The target is an Imm70 family immunity protein from Galliscardovia ingluviei.

Target sequence: MTIALEYWYNHVVLGTEGLLNSFFATVCMRLEDGVWGSRFPVVMRQLYWGHVEVASLQDGIAELEVIKREFLERSVSDALWVTGDENTHVEPSYLVTRGEYAHNLFEYFTTIDEASLLDRLIRVFTKAKNLKGGQIVKITGSFVLA

Starting minibinder sequence: DGWGERNRGRVEALEREARRLERLMRRASRSERLRLVRRMEALQDEAVADPTISEAALARIAMLLSRAERILAQ

Here is the predicted structure of the unmutated complex.
Amino acid sequence: MTIALEYWYNHVVLGTEGLLNSFFATVCMRLEDGVWGSRFPVVMRQLYWGHVEVASLQDGIAELEVIKREFLERSVSDALWVTGDENTHVEPSYLVTRGEYAHNLFEYFTTIDEASLLDRLIRVFTKAKNLKGGQIVKITGSFVLA
Amino acid sequence: DGWGERNRGRVEALEREARRLERLMRRASRSERLRLVRRMEALQDEAVADPTISEAALARIAMLLSRAERILAQ
């Protein structure tokens, strides 16, 4: 199942459920000391819960920029793969290969089309904030429906 | 070693209870939802205090608590 962002009439693919669950779990455990949303409530509560309010987009960009800066300083070995069920416990093969030569978590977390996940999130929030007085960013897919 | 096996059973029990409480959230009244979230917070505290609980298990419990908090906020 692929996970995407939507705002207005745009649909932007990010990656698999496993990739996104791993990203959020890694942020929580490495950057929030295991307390979900304690540092990054827009990313970890609003986005993870299904959508980001227009009024929160600027704060969300600031949160994503902090996450990016901290991921640039962290080893790939800090990536944490979690499963929502028995069938999603295997890291995608393209990420296994990426992990062999990525220098940090920022380089490691990539979309299925090999773009930076964090840069894509920042770009989408920025575009949505500036479009027609601001657009809600929705996240689609099954990863939020445990 | 026997420690690993016993600890896996305890981890599975904690995760199973967290999943059960999260499912109950969907049918519960608001006052019951507050109580359930408090129980899940206590379960998380128990898991955090146990040095044998894996980081992946702690993350899954944190994800379940976050999902319960979403339901409470609705």
């Amino acid at each position: 199942m692929t996970i995407a962002l939507e705002y207005w009439y745009n649909h932007v693919v990010l990656g698999t459920e496993g990739l996104l669950n791993s990203f959020f779990a890694t942020v929580c455990m490495r950057l929030e000391d295991g307390v979900w949303g304690s540092r990054f409530p827009v990313v970890m509560r609003q986005l993870y819960w299904g959508h980001v309010e227009v009024a929160s987009l600027q704060d969300g960009i600031a949160e994503l920029e902090v996450i990016k800066r901290e991921f640039l300083e962290r080893s790939v070995s800090d990536a944490l793969w979690v499963t929502g069920d028995e069938n999603t416990h295997v890291e995608p093969s393209y990420l296994v290969t990426r992990g062999e030569y990525a220098h940090n978590l920022f380089e490691y977390f990539t979309t299925i089309d090999e773009a930076s996940l964090l840069d894509r999130l920042i770009r989408v929030f920025t575009k949505a904030k500036n479009l027609k007085g601001g657009q809600i960013v929705k996240i689609t897919g099954s990863f939020v429906l445990a | 070693d026997g420690w690993g096996e016993r600890n896996r059973g305890r981890v599975e029990a904690l995760e199973r209870e967290a999943r059960r409480l999260e499912r109950l959230m969907r049918r519960a009244s608001r006052s019951e939802r507050l109580r359930l979230v408090r129980r899940m917070e206590a379960l998380q505290d128990e898991a955090v205090a146990d040095p044998t609980i894996s980081e992946a298990a702690l993350a899954r419990i944190a994800m379940l608590l976050s999902r319960a908090e979403r339901i409470l906020a609705q």

Nothing here has been measured: every structure and every effect on binding is a computed prediction.

## Design 1

The starting binder, the first parent, receives p.Arg19Tyr, p.Ala59Tyr and p.Met63Asp. Arg19, in helix 1, has no lasting target contact. In helix 3, Ala59 rests against the target's Met29, and Met63 against its Asn21, Trp36 and Tyr48.

The calculation strongly disfavors this design and finds no reliable pose. Tyrosine may crowd the alanine's space, while aspartate would put a charge against aromatic rings.

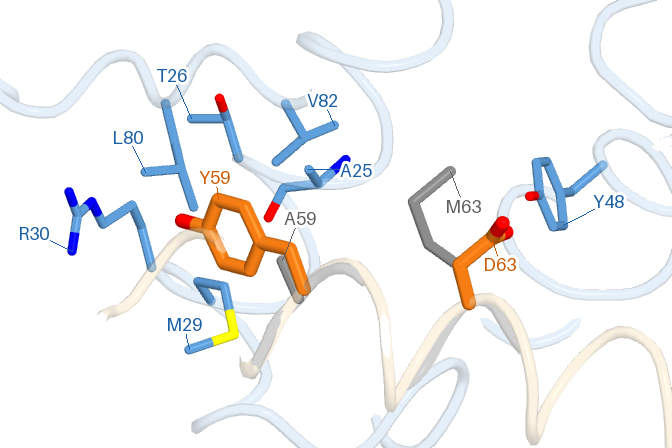
The swaps p.Ala59Tyr and p.Met63Asp, overlaid on the parent's pose near target Met29 and Tyr48, with old side chains gray, new ones orange and target residues blue. Only one of the repeated predictions is pictured each time, with dashes for its possible hydrogen bonds; the description keeps to bonds found in a majority of the models.

## Design 2

Helix 3 takes p.Ala59Asp, p.Arg60Gln and p.Ala62Val. Ala59 contacts target Met29, Arg60 lies against target Val82, and Ala62 grazes target Cys28, Gly34 and Trp36.

Predicted binding is much worse, with no dependable placement. A carboxylate beside methionine or a branched valine in a tight space could be responsible. The starting binder remains the parent.

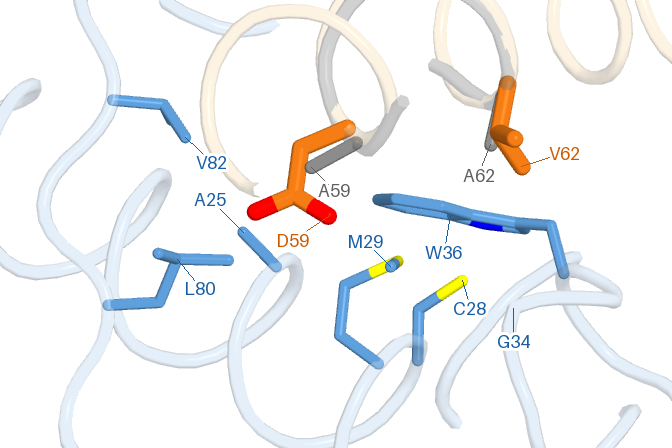
The swaps p.Ala59Asp and p.Ala62Val on the parent's pose, near target Cys28, Met29 and Trp36.

## Design 3

Here the swaps are p.Ala56Tyr and p.Arg67Asn, both in helix 3. Ala56 only just reaches the target's Leu80, Trp81 and Val82. Arg67 packs against and hydrogen-bonds to target Tyr48, and also bonds to the backbone of target Phe143.

This design is predicted to bind better and becomes the parent. Tyr56 spreads over target Ala25, Leu80, Trp81, Val82 and Leu145, while Asn67 meets target Trp49. The pose shifts, costing binder Ser66 some hydrogen bonds. Covering a hydrophobic patch plausibly outweighs that loss, though neither swap is tested alone.

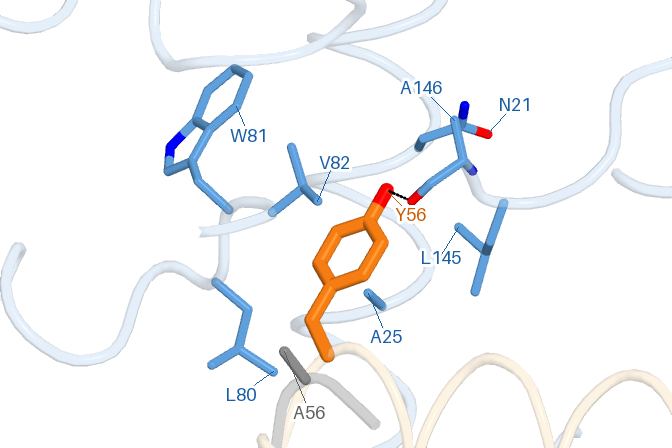
The swap p.Ala56Tyr beside target Leu80, Trp81, Val82 and Leu145.

## Design 4

The next pair is p.Ala59Ile and p.Ala62Glu. Ala59 now sits against target Ala25 and Met29, while Ala62 lightly touches target Cys28, Gly34 and Trp36.

The pair is heavily disfavored by the calculation, and no trustworthy pose emerges. Both swaps enlarge side chains where helix 3 approaches the target closely, so crowding is a likely cause.

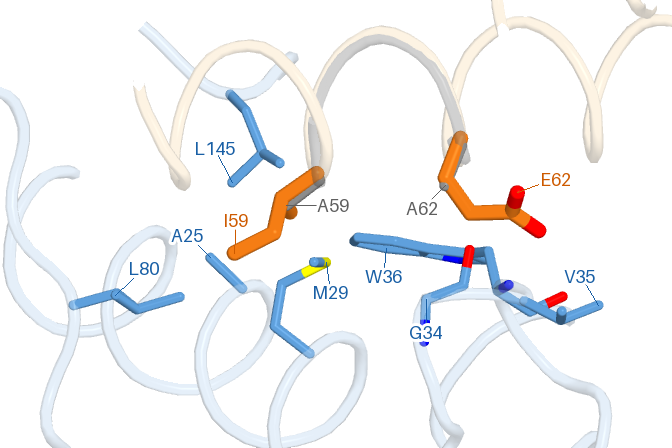
The swaps p.Ala59Ile and p.Ala62Glu on the parent's pose, near target Ala25, Met29 and Trp36.

## Design 5

This design combines p.Asp1Val, p.Gln44Ile and p.Asn67Ala. The terminal Asp1 has no persistent contact, Gln44 in helix 2 brushes target Gly34, and Asn67 leans on target Trp49.

It is predicted to bind worse. Neither Val1 nor Ile44 engages the target steadily, and Ala67 still meets Trp49. Losing the asparagine's amide may matter, but the contacts offer no clear explanation.

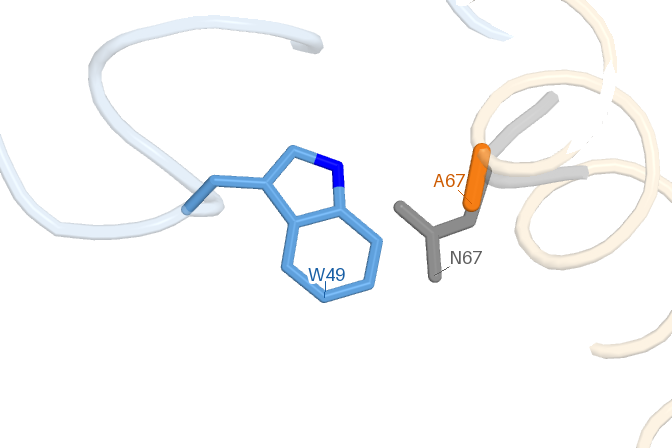
The swap p.Asn67Ala beside target Trp49.

## Design 6

With p.Gln44Ala and p.Ala59Phe, the binder changes one residue that skims target Gly34 and another that nestles against target Ala25 and Met29.

The calculation strongly disfavors the result, leaving its placement uncertain. Since Gln44 makes so little contact, the phenyl ring is the likelier cause. Polar and nonpolar replacements for Ala59 have fared alike, which suggests a limit on size.

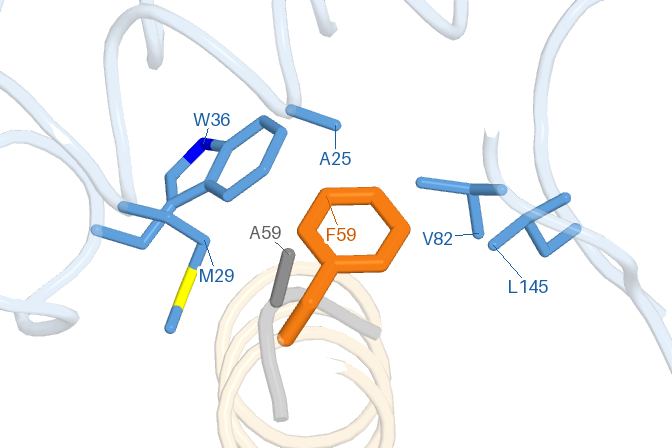
The swap p.Ala59Phe near target Ala25, Met29 and Trp36.

## Design 7

The swaps are p.Arg8Tyr, p.Leu58Trp and p.Arg70Lys. Arg8, in helix 1, holds no steady contact. In helix 3, Leu58 touches target Met29 and Arg70 lies along target Trp49.

Binding is predicted to be worse. Tyr8 stays unengaged, Trp58 reaches target Met29 and Gly34, and Lys70 packs against Trp49 and bonds to its backbone. However, the pose shifts and binder Tyr56 loses target Ala25 and Val82. The added contacts may come at the expense of that hydrophobic packing.

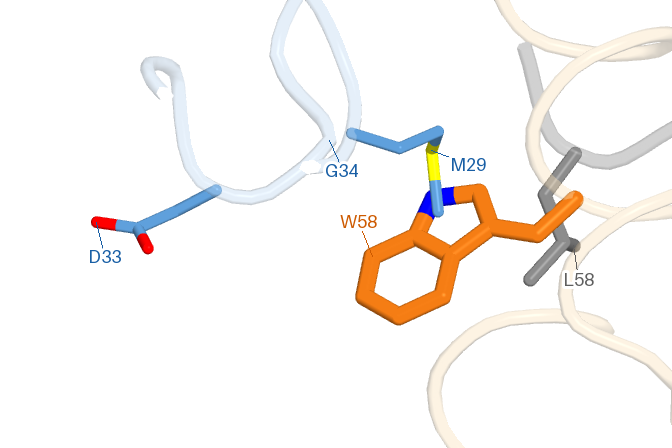
The swap p.Leu58Trp near target Met29, Asp33 and Gly34.

## Design 8

Neighboring residues change in p.Glu55Asp and p.Tyr56Arg. Glu55 forms a salt bridge with target Arg30 and touches target Leu80, while Tyr56 covers the patch around target Leu80, Trp81 and Val82.

The design is predicted to bind much worse and has no convincing pose. Arginine probably suits this greasy surface poorly, and the shorter aspartate may fall short of Arg30.

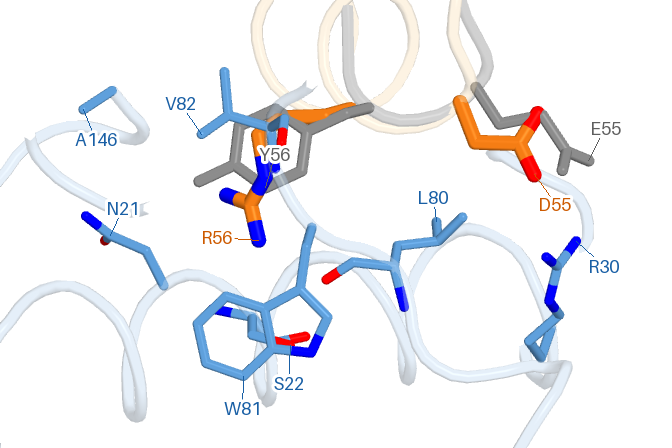
The swaps p.Tyr56Arg and p.Glu55Asp on the parent's pose, near target Arg30, Leu80 and Trp81.

## Design 9

The same positions take p.Glu55Ile and p.Tyr56Trp, joined by p.Arg70Gly. In the parent, Glu55 pairs with target Arg30, Tyr56 lies over the target's Leu80 patch, and Arg70 contacts target Trp49.

Strongly favored by the calculation, this design becomes the parent. It adopts a different pose, with Ile55 against target Met29 and Leu80, Trp56 against Leu80, and Gly70 hardly touching target Trp49 and Val144. The salt bridge is evidently dispensable in this combination. Nonpolar packing at 55 and less bulk at 70 may let the helix settle better, but their shares cannot be separated.

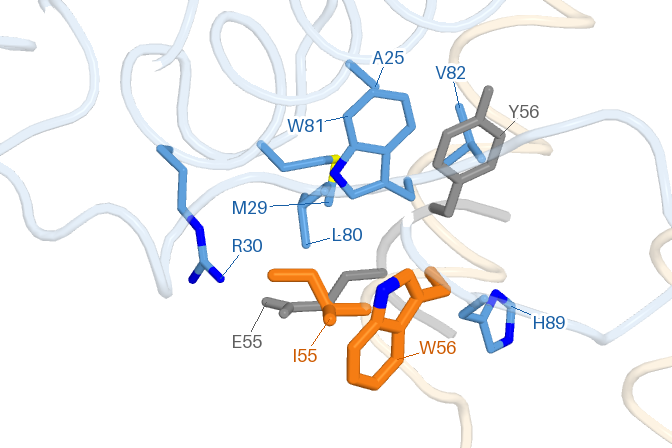
The swaps p.Tyr56Trp and p.Glu55Ile near target Met29, Arg30 and Leu80.

## Design 10

Next come p.Arg8Val, p.Leu58Ile and p.Gln74Tyr. Arg8 has no regular partner, Leu58 meets target Met29, and the terminal Gln74 rests on target Leu145.

Predicted binding is far worse. Val8 remains unengaged, Ile58 keeps Met29, and Tyr74 moves to target Trp49 and His51, while binder Ala73 loses Trp49. These modest changes hardly explain so large a drop, although valine and isoleucine are also less comfortable in helices than the residues they replace.

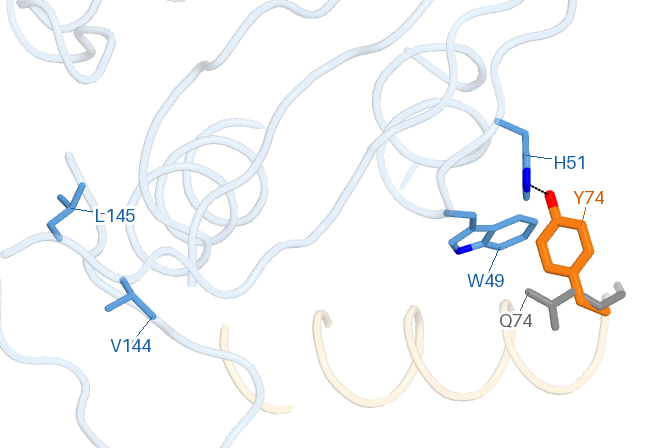
The swap p.Gln74Tyr near target Trp49, His51 and Leu145.

## Design 11

Helix 3 receives p.Arg60Gln, p.Asn67Lys and p.Glu69Phe. Arg60 grazes target Val82, Glu86, Thr88 and His89. Asn67 now hydrogen-bonds to target Tyr48 and packs against it and Phe143. Glu69 pairs with target Arg45 and touches target Trp49.

The calculation strongly disfavors the combination and cannot place it reliably. Phenylalanine cannot keep the salt bridge, and lysine may be unable to reproduce the compact amide's hydrogen bond.

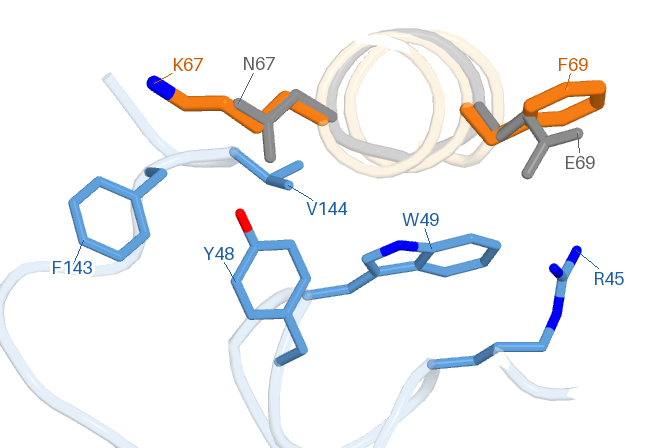
The swaps p.Glu69Phe and p.Asn67Lys on the parent's pose, near target Arg45, Tyr48 and Trp49.

## Design 12

This design carries p.Glu12His, p.Met63Phe and p.Asn67Asp. Glu12, in helix 1, makes no lasting contact. Met63 fits against target Asn21, Ala25 and Trp36, and Asn67 bonds to target Tyr48.

It is predicted to bind far worse, without a credible pose. A rigid ring may not fit where flexible methionine does, and aspartate replaces a neutral amide with a charge beside aromatic residues.

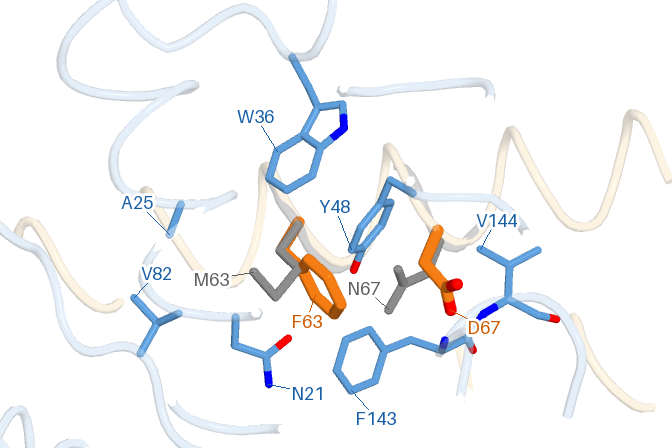
The swaps p.Met63Phe and p.Asn67Asp on the parent's pose, near target Asn21, Trp36 and Tyr48.

## Design 13

Arginines enter through p.Glu12Arg and p.Gly70Arg. Glu12 has no stable target partner, and Gly70 makes only glancing contact with target Trp49 and Val144.

The pair is strongly disfavored by the calculation. Arg12 forms a salt bridge with target Glu86, but Arg70 finds no steady contact. The pose shifts: binder Trp56 gains target Trp81 and Val82, while Met63 loses target Asn21 and Ser66 loses hydrogen bonds to target Trp36 and Trp49. Either arginine could be unseating the middle of the helix.

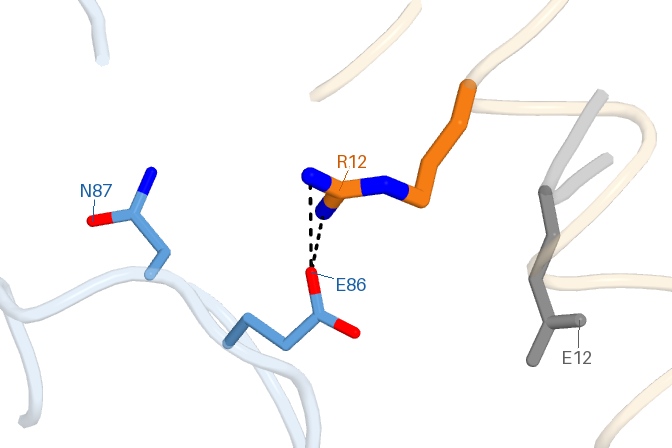
The swap p.Glu12Arg near target Glu86 and Asn87.

## Design 14

The swaps here are p.Arg60His, p.Ala62Met and p.Gln74Asn. Arg60 skirts the target loop around Glu86, Ala62 just reaches target Cys28, Gly34 and Trp36, and Gln74 touches target Leu145.

Binding is predicted to be much worse, and the pose is unresolved. As with valine and glutamate at 62, methionine may need more room than exists. Light contact need not mean free space.

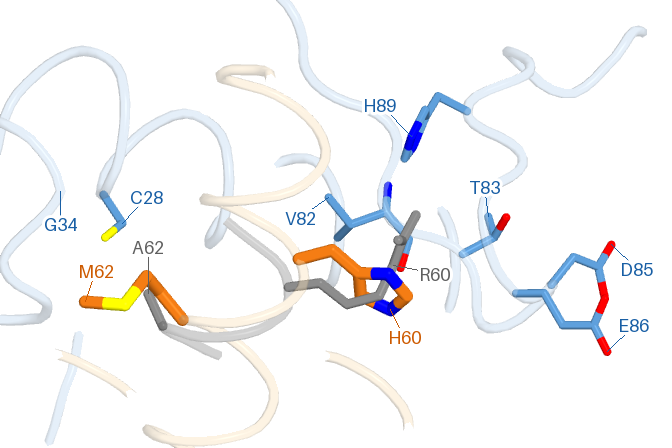
The swaps p.Arg60His and p.Ala62Met on the parent's pose, near target Cys28, Gly34 and Glu86.

## Design 15

Each helix changes, through p.Glu15Leu, p.Val48Leu and p.Leu58Lys. Glu15 brushes target Glu86, the binder's Val48 has no steady contact, and Leu58 rests on target Met29.

The calculation favors this design, which becomes the parent. Leu15 makes no lasting contact, Leu48 reaches target Gly34, and Lys58 only grazes Met29. Binder Ser54 gains a hydrogen bond to target Glu86, and Ser66 now packs against target Tyr48. The longer reach at 48 may help, as may removing a negative charge near Glu86.

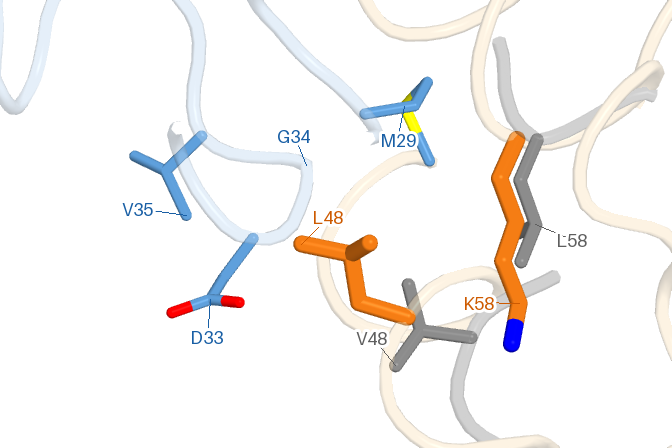
The swaps p.Val48Leu and p.Leu58Lys near target Met29, Asp33 and Gly34.

## Design 16

Helix 1 takes p.Arg8Pro and p.Glu12Arg, at positions that have no steady target contact.

Predicted binding is essentially unchanged, so the parent stays. Neither new residue engages the target. Binder Arg19 gains a salt bridge to target Glu86 as Ser54 loses its bond there, perhaps an even trade. That Arg12 is tolerated here points to p.Gly70Arg as the problem in design 13, though the backgrounds differ.

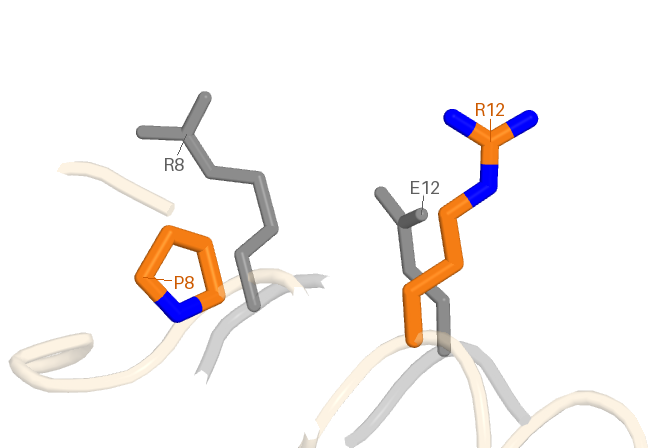
The swaps p.Glu12Arg and p.Arg8Pro, with no target residue near enough to draw.

## What the target asks of a binder

Design 15 is the best overall, predicted to bind far better than the start and modelled with a confident interface. It carries p.Glu15Leu, p.Val48Leu, p.Glu55Ile, p.Tyr56Trp (originally Ala56), p.Leu58Lys, p.Arg67Asn and p.Arg70Gly.

Final sequence: DGWGERNRGRVEALLREARRLERLMRRASRSERLRLVRRMEALQDEALADPTISIWAKARIAMLLSNAEGILAQ

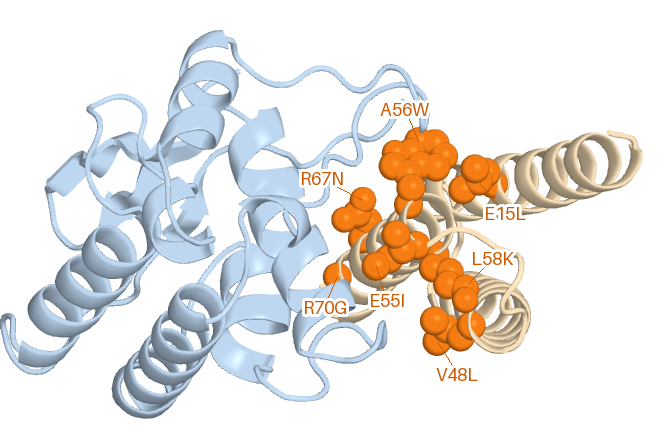
The final complex, with the target pale blue, the binder pale orange and side chains that differ from the start as orange spheres.

The predictions favor an interface carried by helix 3. At its beginning, they favor nonpolar Ile55 against target Met29 and Leu80, and an aromatic residue at 56. In the final model, Trp56 bonds to the backbone of target Trp81 and packs against target Asp85 and Glu86. Nearby, binder Ser54 bonds to Glu86 and Leu48 covers target Gly34.

In the middle, they favor small alanines at 59 and 62, and flexible Met63 against target Asn21, Trp36 and Val82. Further along, compact polar residues suit the target's aromatic groups: Ser66 bonds to Trp36 and Trp49, and Asn67 to Tyr48. Binder Glu69 pairs with target Arg45, Ala73 rests on target Trp49, and glycine is preferred at 70.

Most swaps were tested in groups, so individual preferences remain inferences. With that caution, the predictions argue against enlarging 59 or 62, placing a charge or rigid ring at 63, putting arginine at 56, introducing lysine or aspartate at 67, and restoring a long side chain at 70.